The target was S-adenosylmethionine decarboxylase proenzyme.

Target sequence: MTNALGRHVLLEFYGCPPETLTSTDYVEDVLVGAARVSNAHIVNHLFHQFLPYGVSGVVVIEESHYTIHTWPEHGYAAIDLFTCSDDVDVEVAIQYLKDHFKPSKIEKVEVDRGVNFKLEAV

Starting nanobody, numbered sequentially along the chain: QVQLQESGGGLVQAGGSLRLSCAASERLDNIYKMGWFRQGPGKEREFAAAIRLFTGSTYYADSVKGRFTISRDNDKNTVYLQMNSLKPDDTAVYYCAASLAPSFGSPEDEEAYDYWGQGTQVTVSS

Modelled complex:
């Protein structure tokens, strides 16, 4: 049993082919796909194309949300995977994202969210 | 790999309706997109409709917009093509197609689909 309400994984994707980060439809399908294969349950999704470059998007899941912002001109994507459920397999989501955005290097930081709720007793 | 089985074709009078079914051997949740293509007598195969199953977005050829509707039933692993206001020009063999992973190709392009059914004949009489 964890003392946290959720697990927040922050991903840095470097060296992605620019074409994987440019199309809003492709970026949306990949992030939605990552949610599906990780056993997350999609509630809604919203993606925005910036001119001349970049996609920002969110997939709202019953277990919290996945987000992304892409910089095709840098081959870089910033990705957030946030879940409140142990049934969501974040490692499967990460592998799916790697397979479709094809970064040459990743960095990962994991943060527990919603901690210290029991510290106010007495 | 996915196997696709079309059904629901047949003979119908102009102005009538048919619903085609495409049953997949894989869960629709694991299929990126499915589409319908058709080949009329003496014609090249052409795009009719598609659905991106991850997001639910739908696409239609101009010649069928407003008359045809693509939909899905996840419990039955089946995609449907509801065809209304049928015309003799809609006479064709209708093929179901699928792709298992996101790709850059347009859903209207045959090259965007890796798996194909055997086809079902639709004949619209005047």

All structures and outcomes described here are predictions from a structural model, plausible but not verified by measurement.

The first candidate changed binder Asp29 to Glu and Ala101 to Phe, and was computed to bind more weakly than the starting design. Asp29, in CDR1, had only grazed target Arg36, as Ala101, in CDR3, had grazed target His100. The mutant could not be placed reliably on the target, and such faint contacts did not explain the loss. The starting sequence remained the working design.

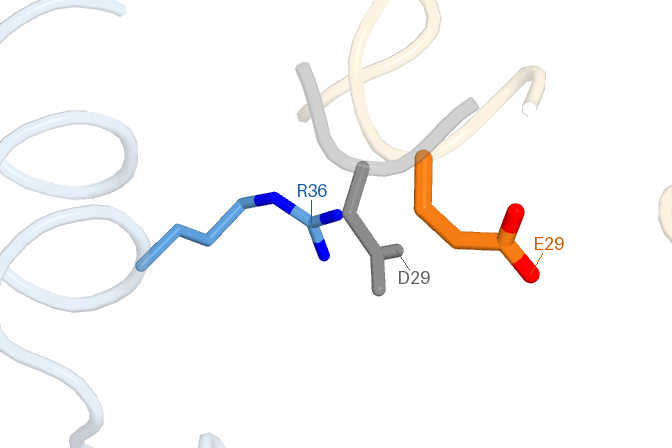
Binder Asp29 to Glu is shown beside target Arg36, with the old side chain gray, the new one orange and the target blue. Each close-up shows one of several predicted models, with close polar atoms joined by dashes; some don't hold up in repeat predictions, and the text doesn't count them.

Mutating binder Asp29 to Asn and Phe104 to Trp destabilized the predicted complex. Phe104, in CDR3, had rested against Glu19, Thr20 and Tyr26, all in helical parts of the target. The larger indole may have fitted poorly there, but the binding mode was uncertain and either mutation could have been responsible.

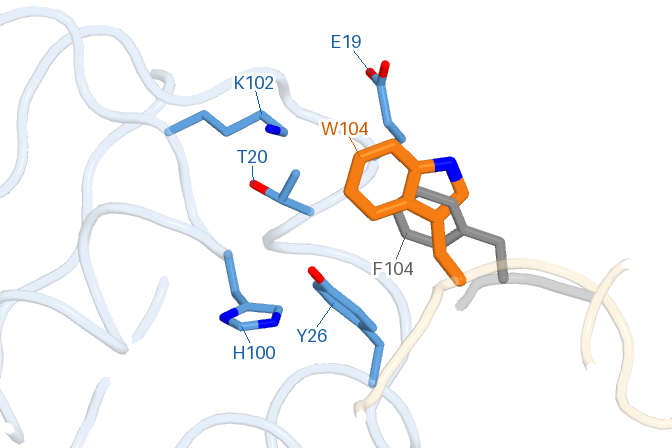
Binder Phe104 to Trp is shown with target Glu19, Thr20, Tyr26 and His100.

Next came binder Asp29 to Ala with Leu53 to Asp, and predicted binding was essentially unaffected. Ala29 stayed at the fringe of target Arg36, while Asp53, in CDR2, turned the leucine's glancing contact with that arginine into a salt bridge. Meanwhile, binder Thr55 lost its packing against target Glu28, which may have offset the new charge pair. Neither mutation was kept.

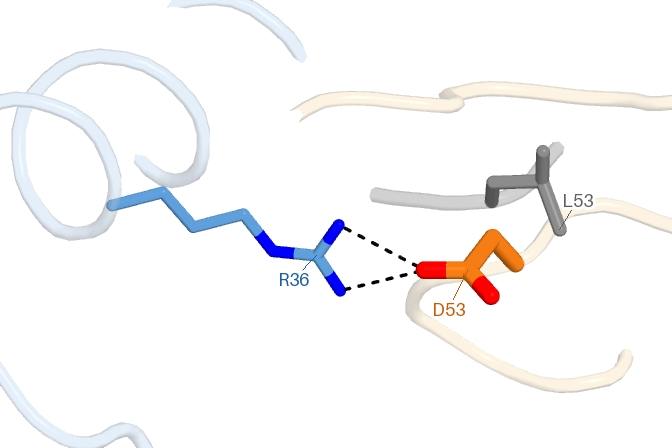
Binder Leu53 to Asp is shown beside target Arg36.

For binder Leu53 to Gln with Thr55 to Arg, the computed binding was weaker. Thr55, in CDR2, had nestled against target Glu28, on a helix, and His45, on a strand. Arginine might seem a natural partner for the glutamate, but no dependable pose emerged. Its length may have been awkward at a site occupied by a short, branched residue.

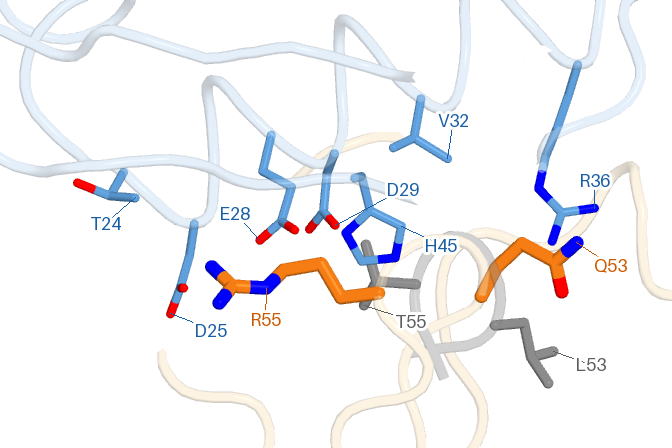
Binder Thr55 to Arg and Leu53 to Gln are overlaid on the working design's pose, near target Glu28, Arg36 and His45.

Pairing binder Thr55 to Arg with Phe104 to His destabilized the modelled complex, leaving its geometry unresolved. Besides replacing the threonine next to target Glu28 and His45, this put a smaller, more polar ring where phenylalanine had met target Glu19, Thr20 and Tyr26. The result added to the suspicion against Arg55 without isolating it.

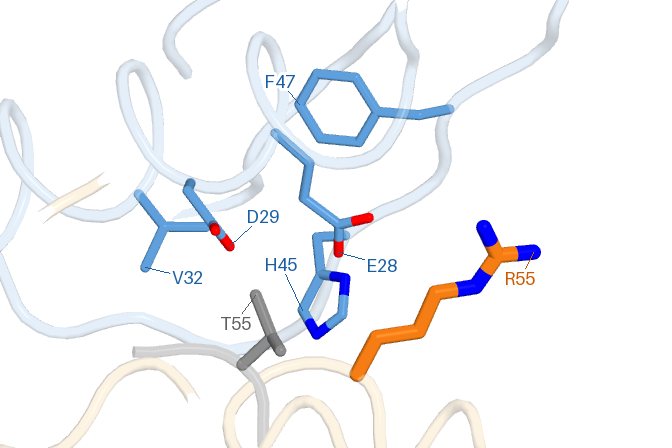
Binder Thr55 to Arg is shown among target Glu28, Asp29, Val32, His45 and Phe47.

The next candidate carried binder Asp29 to Phe and Tyr59 to Trp, which diminished predicted binding. Both original residues were peripheral, with Asp29 brushing target Arg36 and Tyr59, in CDR2, just reaching target Asp25. Both replacements added aromatic bulk near charged groups, but without a trustworthy pose the cause remained unclear.

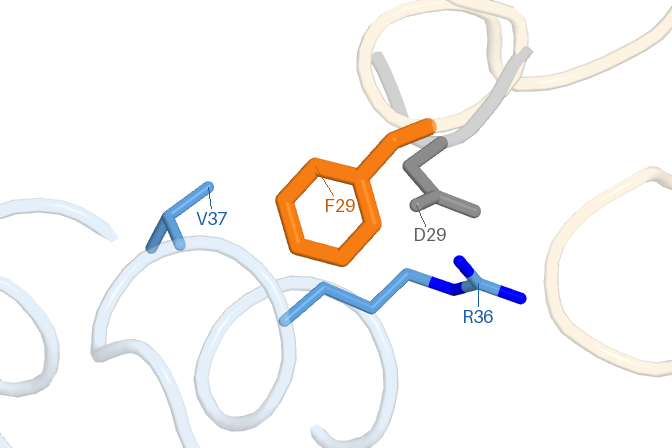
Binder Asp29 to Phe is overlaid on the working design's pose, beside target Arg36 and Val37.

Binder Tyr32 to His with Pro102 to Tyr gave weaker computed binding. Tyr32, in CDR1, had leaned on target Asp29 and hydrogen-bonded to it, while Pro102, in CDR3, had sat against target Tyr26, Asp29 and His100. The candidate had no well-defined placement. Plausibly, tyrosine was too large for the space taken by the compact proline ring.

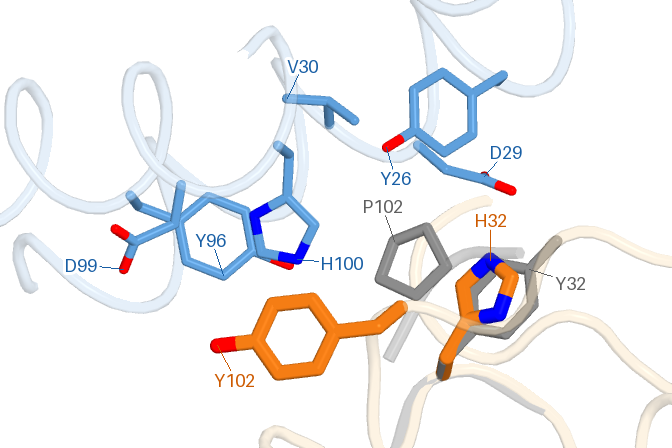
Binder Pro102 to Tyr and Tyr32 to His are superimposed on the working design's pose, near target Tyr26, Asp29 and His100.

Changing binder Arg52 to Asp and Pro102 to His was predicted to destabilize the complex. Arg52, in CDR2, had formed salt bridges with target Asp25, Glu28 and Asp29, so an aspartate there would probably be repelled. Histidine also replaced the proline that had fitted against target Tyr26, and no reliable structure was available to separate the effects.

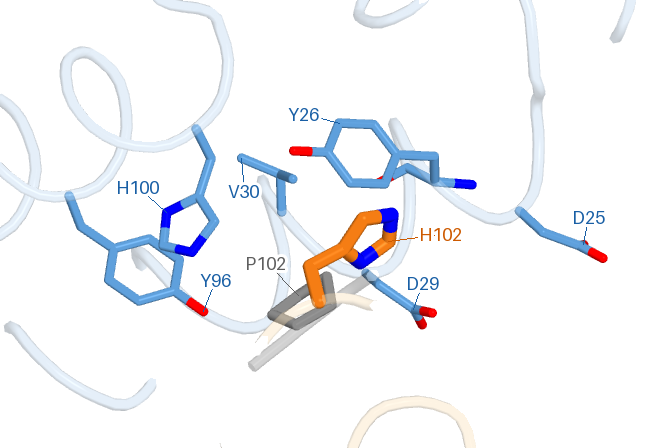
Binder Pro102 to His is overlaid on the working design's pose, among target Tyr26, Asp29, Val30 and His100.

Binder Leu53 to Ile and Pro102 to Gly were examined together, and expected binding was diminished. The first was a conservative change at the edge of target Arg36, whereas the second removed the ring that met target Tyr26, Asp29 and His100. The pose was uncertain, but glycine could have cost both packing surface and loop rigidity.

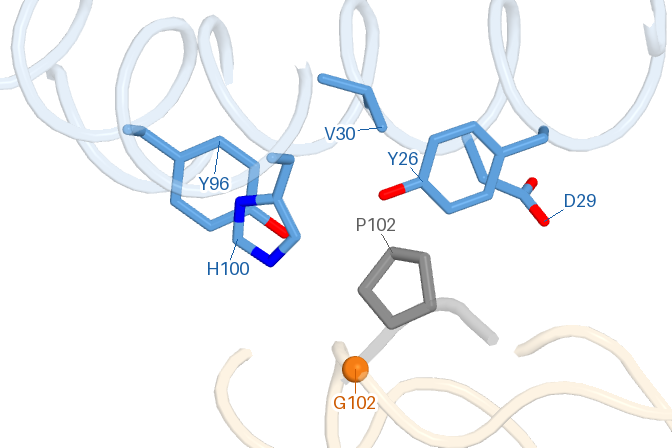
Binder Pro102 to Gly is superimposed on the working design's pose, with target Tyr26, Asp29, Val30 and His100.

With binder Tyr59 to Trp and Ser103 to Tyr, binding was computed to be weaker. Tyr59 had made only slight contact with target Asp25, as had Ser103, in CDR3, with target Tyr26. Enlarging them produced no convincing arrangement on the target, and the old contacts offered little explanation.

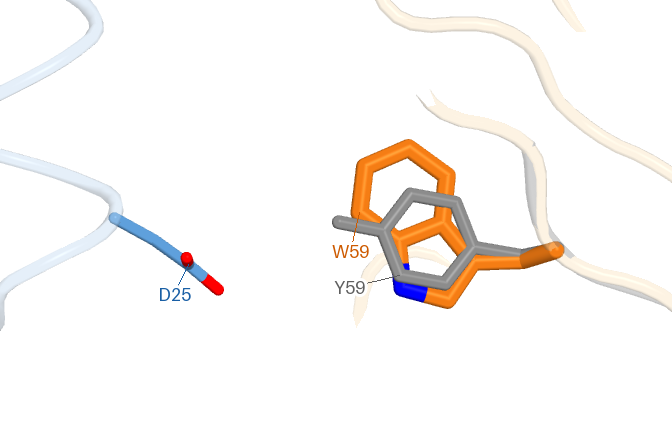
Binder Tyr59 to Trp is overlaid on the working design's pose, next to target Asp25.

The combination of binder Tyr32 to Lys and Phe104 to Pro destabilized the predicted complex. Lysine could in principle have paired with target Asp29 in place of the tyrosine's hydrogen bond, but no settled pose supported that. Proline may have bent CDR3 or fallen short of target Glu19, Thr20 and Tyr26. The working design was still the starting sequence.

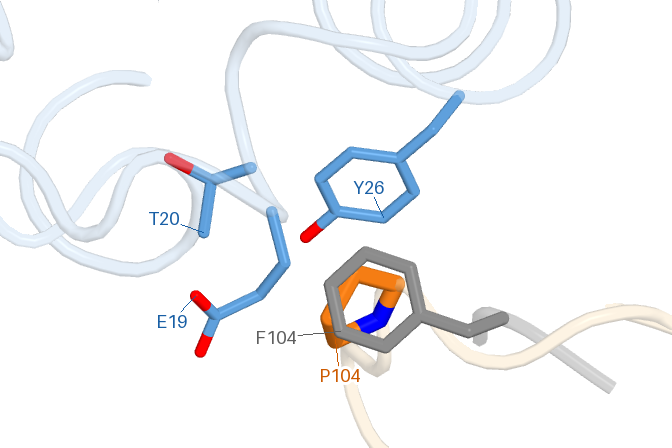
Binder Phe104 to Pro is shown with target Glu19, Thr20 and Tyr26.

Next, binder Phe54 to Trp was examined with Phe104 to Leu, and predicted binding was enhanced. Trp54, in CDR2, covered target Val32, Gly33 and Arg36 as phenylalanine had, although a backbone hydrogen bond to Arg36 disappeared. Leu104 retained the contacts with target Glu19, Thr20 and Tyr26, so that patch did not require an aromatic ring. A glycine leaves an open spot on a helix, and the broader indole may have covered it better, though either mutation could have supplied the gain. Both entered the working design.

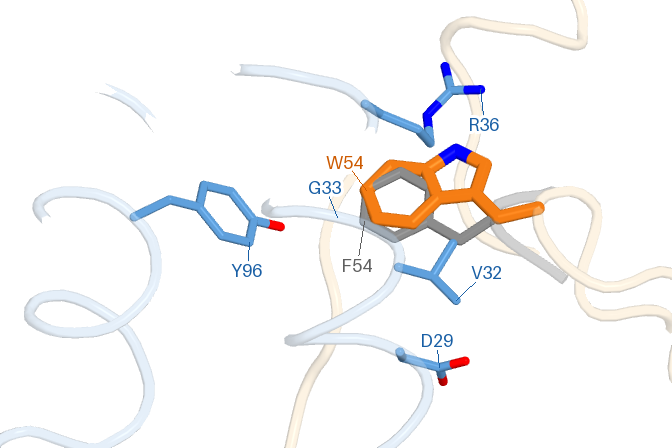
Binder Phe54 to Trp is shown against target Val32, Gly33 and Arg36.

On this background, binder Arg52 to Lys with Pro102 to Ala gave weaker computed binding. Arg52 had bridged target Asp25, Glu28 and Asp29, also lying against Asp25 and hydrogen-bonding to its backbone. Lysine engaged only target Asp29, suggesting that the broad guanidinium group mattered beyond its charge. Alanine likewise kept the proline's contact with target Asp29 but lost Tyr26.

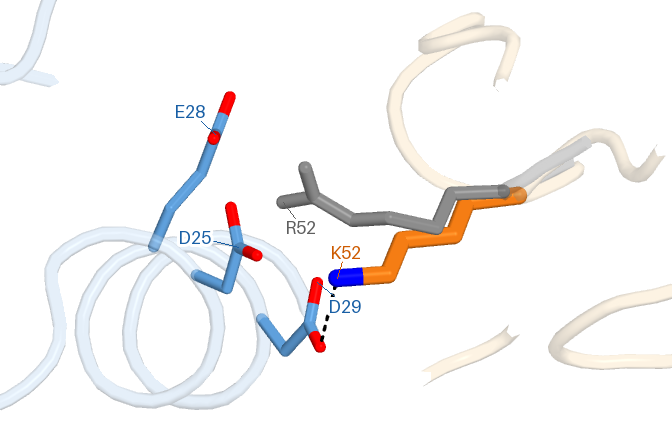
Binder Arg52 to Lys is shown with target Asp25, Glu28 and Asp29.

Mutating binder Arg52 to Gln and Pro102 to Met greatly destabilized the modelled complex, and no credible pose remained. Neutral glutamine could not reproduce the salt bridges to target Asp25, Glu28 and Asp29, while methionine put a long, flexible chain where proline had met target Tyr26 and Asp29. Both changes may have contributed.

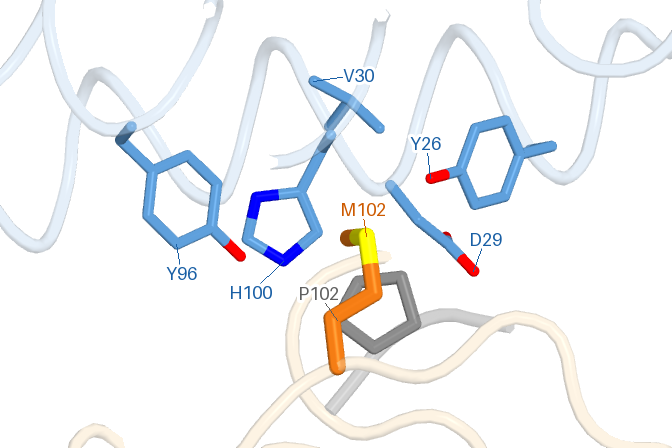
Binder Pro102 to Met is shown among target Tyr26, Asp29, Val30, Tyr96 and His100.

Another candidate combined binder Arg52 to Asp with Thr55 to Met, and predicted binding was sharply diminished. Its orientation could not be established, but the charge reversal again introduced a carboxylate where arginine had faced the target's acidic cluster. Methionine may also have been too long for the threonine's site by target Glu28 and His45. The working design stayed as it was.

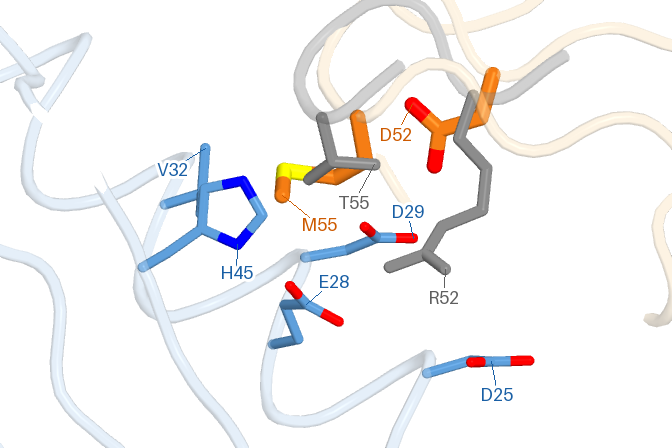
Binder Thr55 to Met and Arg52 to Asp are shown with target Asp25, Glu28, Asp29 and His45.

For binder Tyr32 to Val with Thr55 to Val, the computed binding was much tighter. Binder Val32 still touched target Asp29, despite giving up the tyrosine's hydrogen bond. Val55, similar in shape to threonine but with a methyl replacing the hydroxyl, stayed against target Glu28 and His45. Binder Pro102 also gained contact with target Val30. The compact, nonpolar side chains may have let the loops settle more snugly, although their separate contributions were unknown. Both were carried forward.

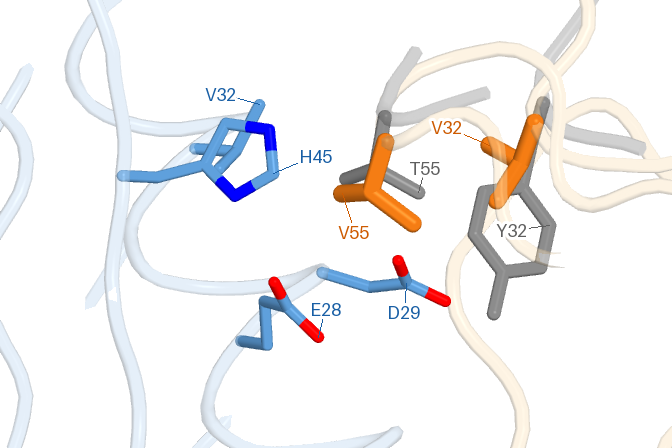
Binder Thr55 to Val and Tyr32 to Val are shown with target Glu28, Asp29, Val32 and His45.

Changing binder Ser103 to Thr and Gly105 to Pro further stabilized the predicted complex. Thr103 skimmed target Tyr26 just as serine had, and position 105 made no persistent target contact before or after, so the contacts did not explain the gain. Both replacements restrict backbone motion and may have helped hold CDR3 in its bound shape. Both joined the working design.

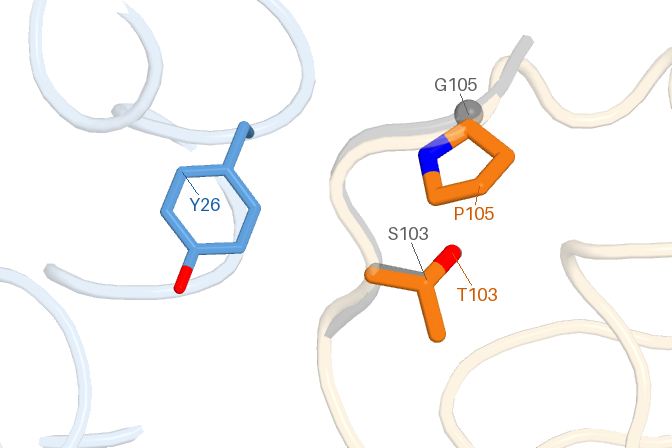
Binder Ser103 to Thr and Gly105 to Pro are shown with target Tyr26.

That candidate was the best overall, with predicted binding far better than at the start. It carried Tyr32 to Val, Phe54 to Trp, Thr55 to Val, Ser103 to Thr, Phe104 to Leu and Gly105 to Pro, and its interface was modelled with confidence.

Final sequence: QVQLQESGGGLVQAGGSLRLSCAASERLDNIVKMGWFRQGPGKEREFAAAIRLWVGSTYYADSVKGRFTISRDNDKNTVYLQMNSLKPDDTAVYYCAASLAPTLPSPEDEEAYDYWGQGTQVTVSS

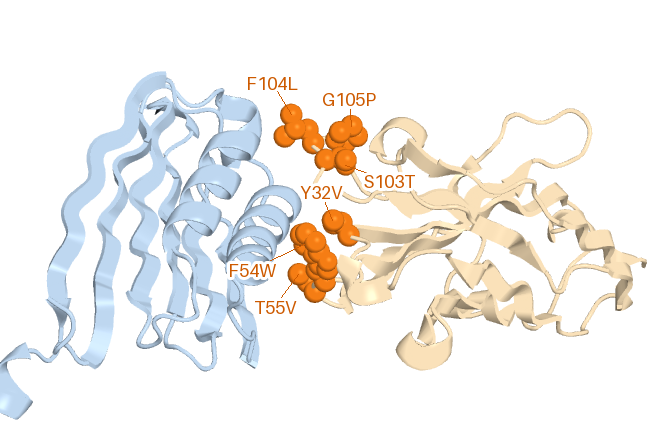
The whole final complex is shown with the target pale blue, the binder pale orange and the side chains that differ from the start as orange spheres.

Taken together, the predictions favored a binder with a charged anchor surrounded by close, largely nonpolar packing. The anchor was binder Arg52, facing target Asp25, Glu28 and Asp29. Binder Pro102 supplied a compact, rigid ring against target Tyr26, Asp29, Val30 and His100. Every candidate that replaced either residue fared worse.

Around them, the favored binder had a broad aromatic at position 54, over target Val32, Gly33 and Arg36. It had small, branched hydrophobic residues at position 32, against target Asp29, and at 55, against target Glu28, Val32 and His45. Leucine sufficed at 104 for target Glu19 and Tyr26, flanked by threonine and proline that perhaps stiffened the loop. At the rim, binder Tyr59 ended up hydrogen-bonded to target Asp25, and binder Asp29 made a backbone hydrogen bond to target Arg36.

Because the mutations came in pairs, these preferences remained inferences. Within that limit, the predictions argued against losing the binder's arginine at 52, even to lysine, or its proline at 102, and against long side chains at 55, histidine or lysine at 32, and extra aromatic bulk at 29, 59, 101, 103 or 104.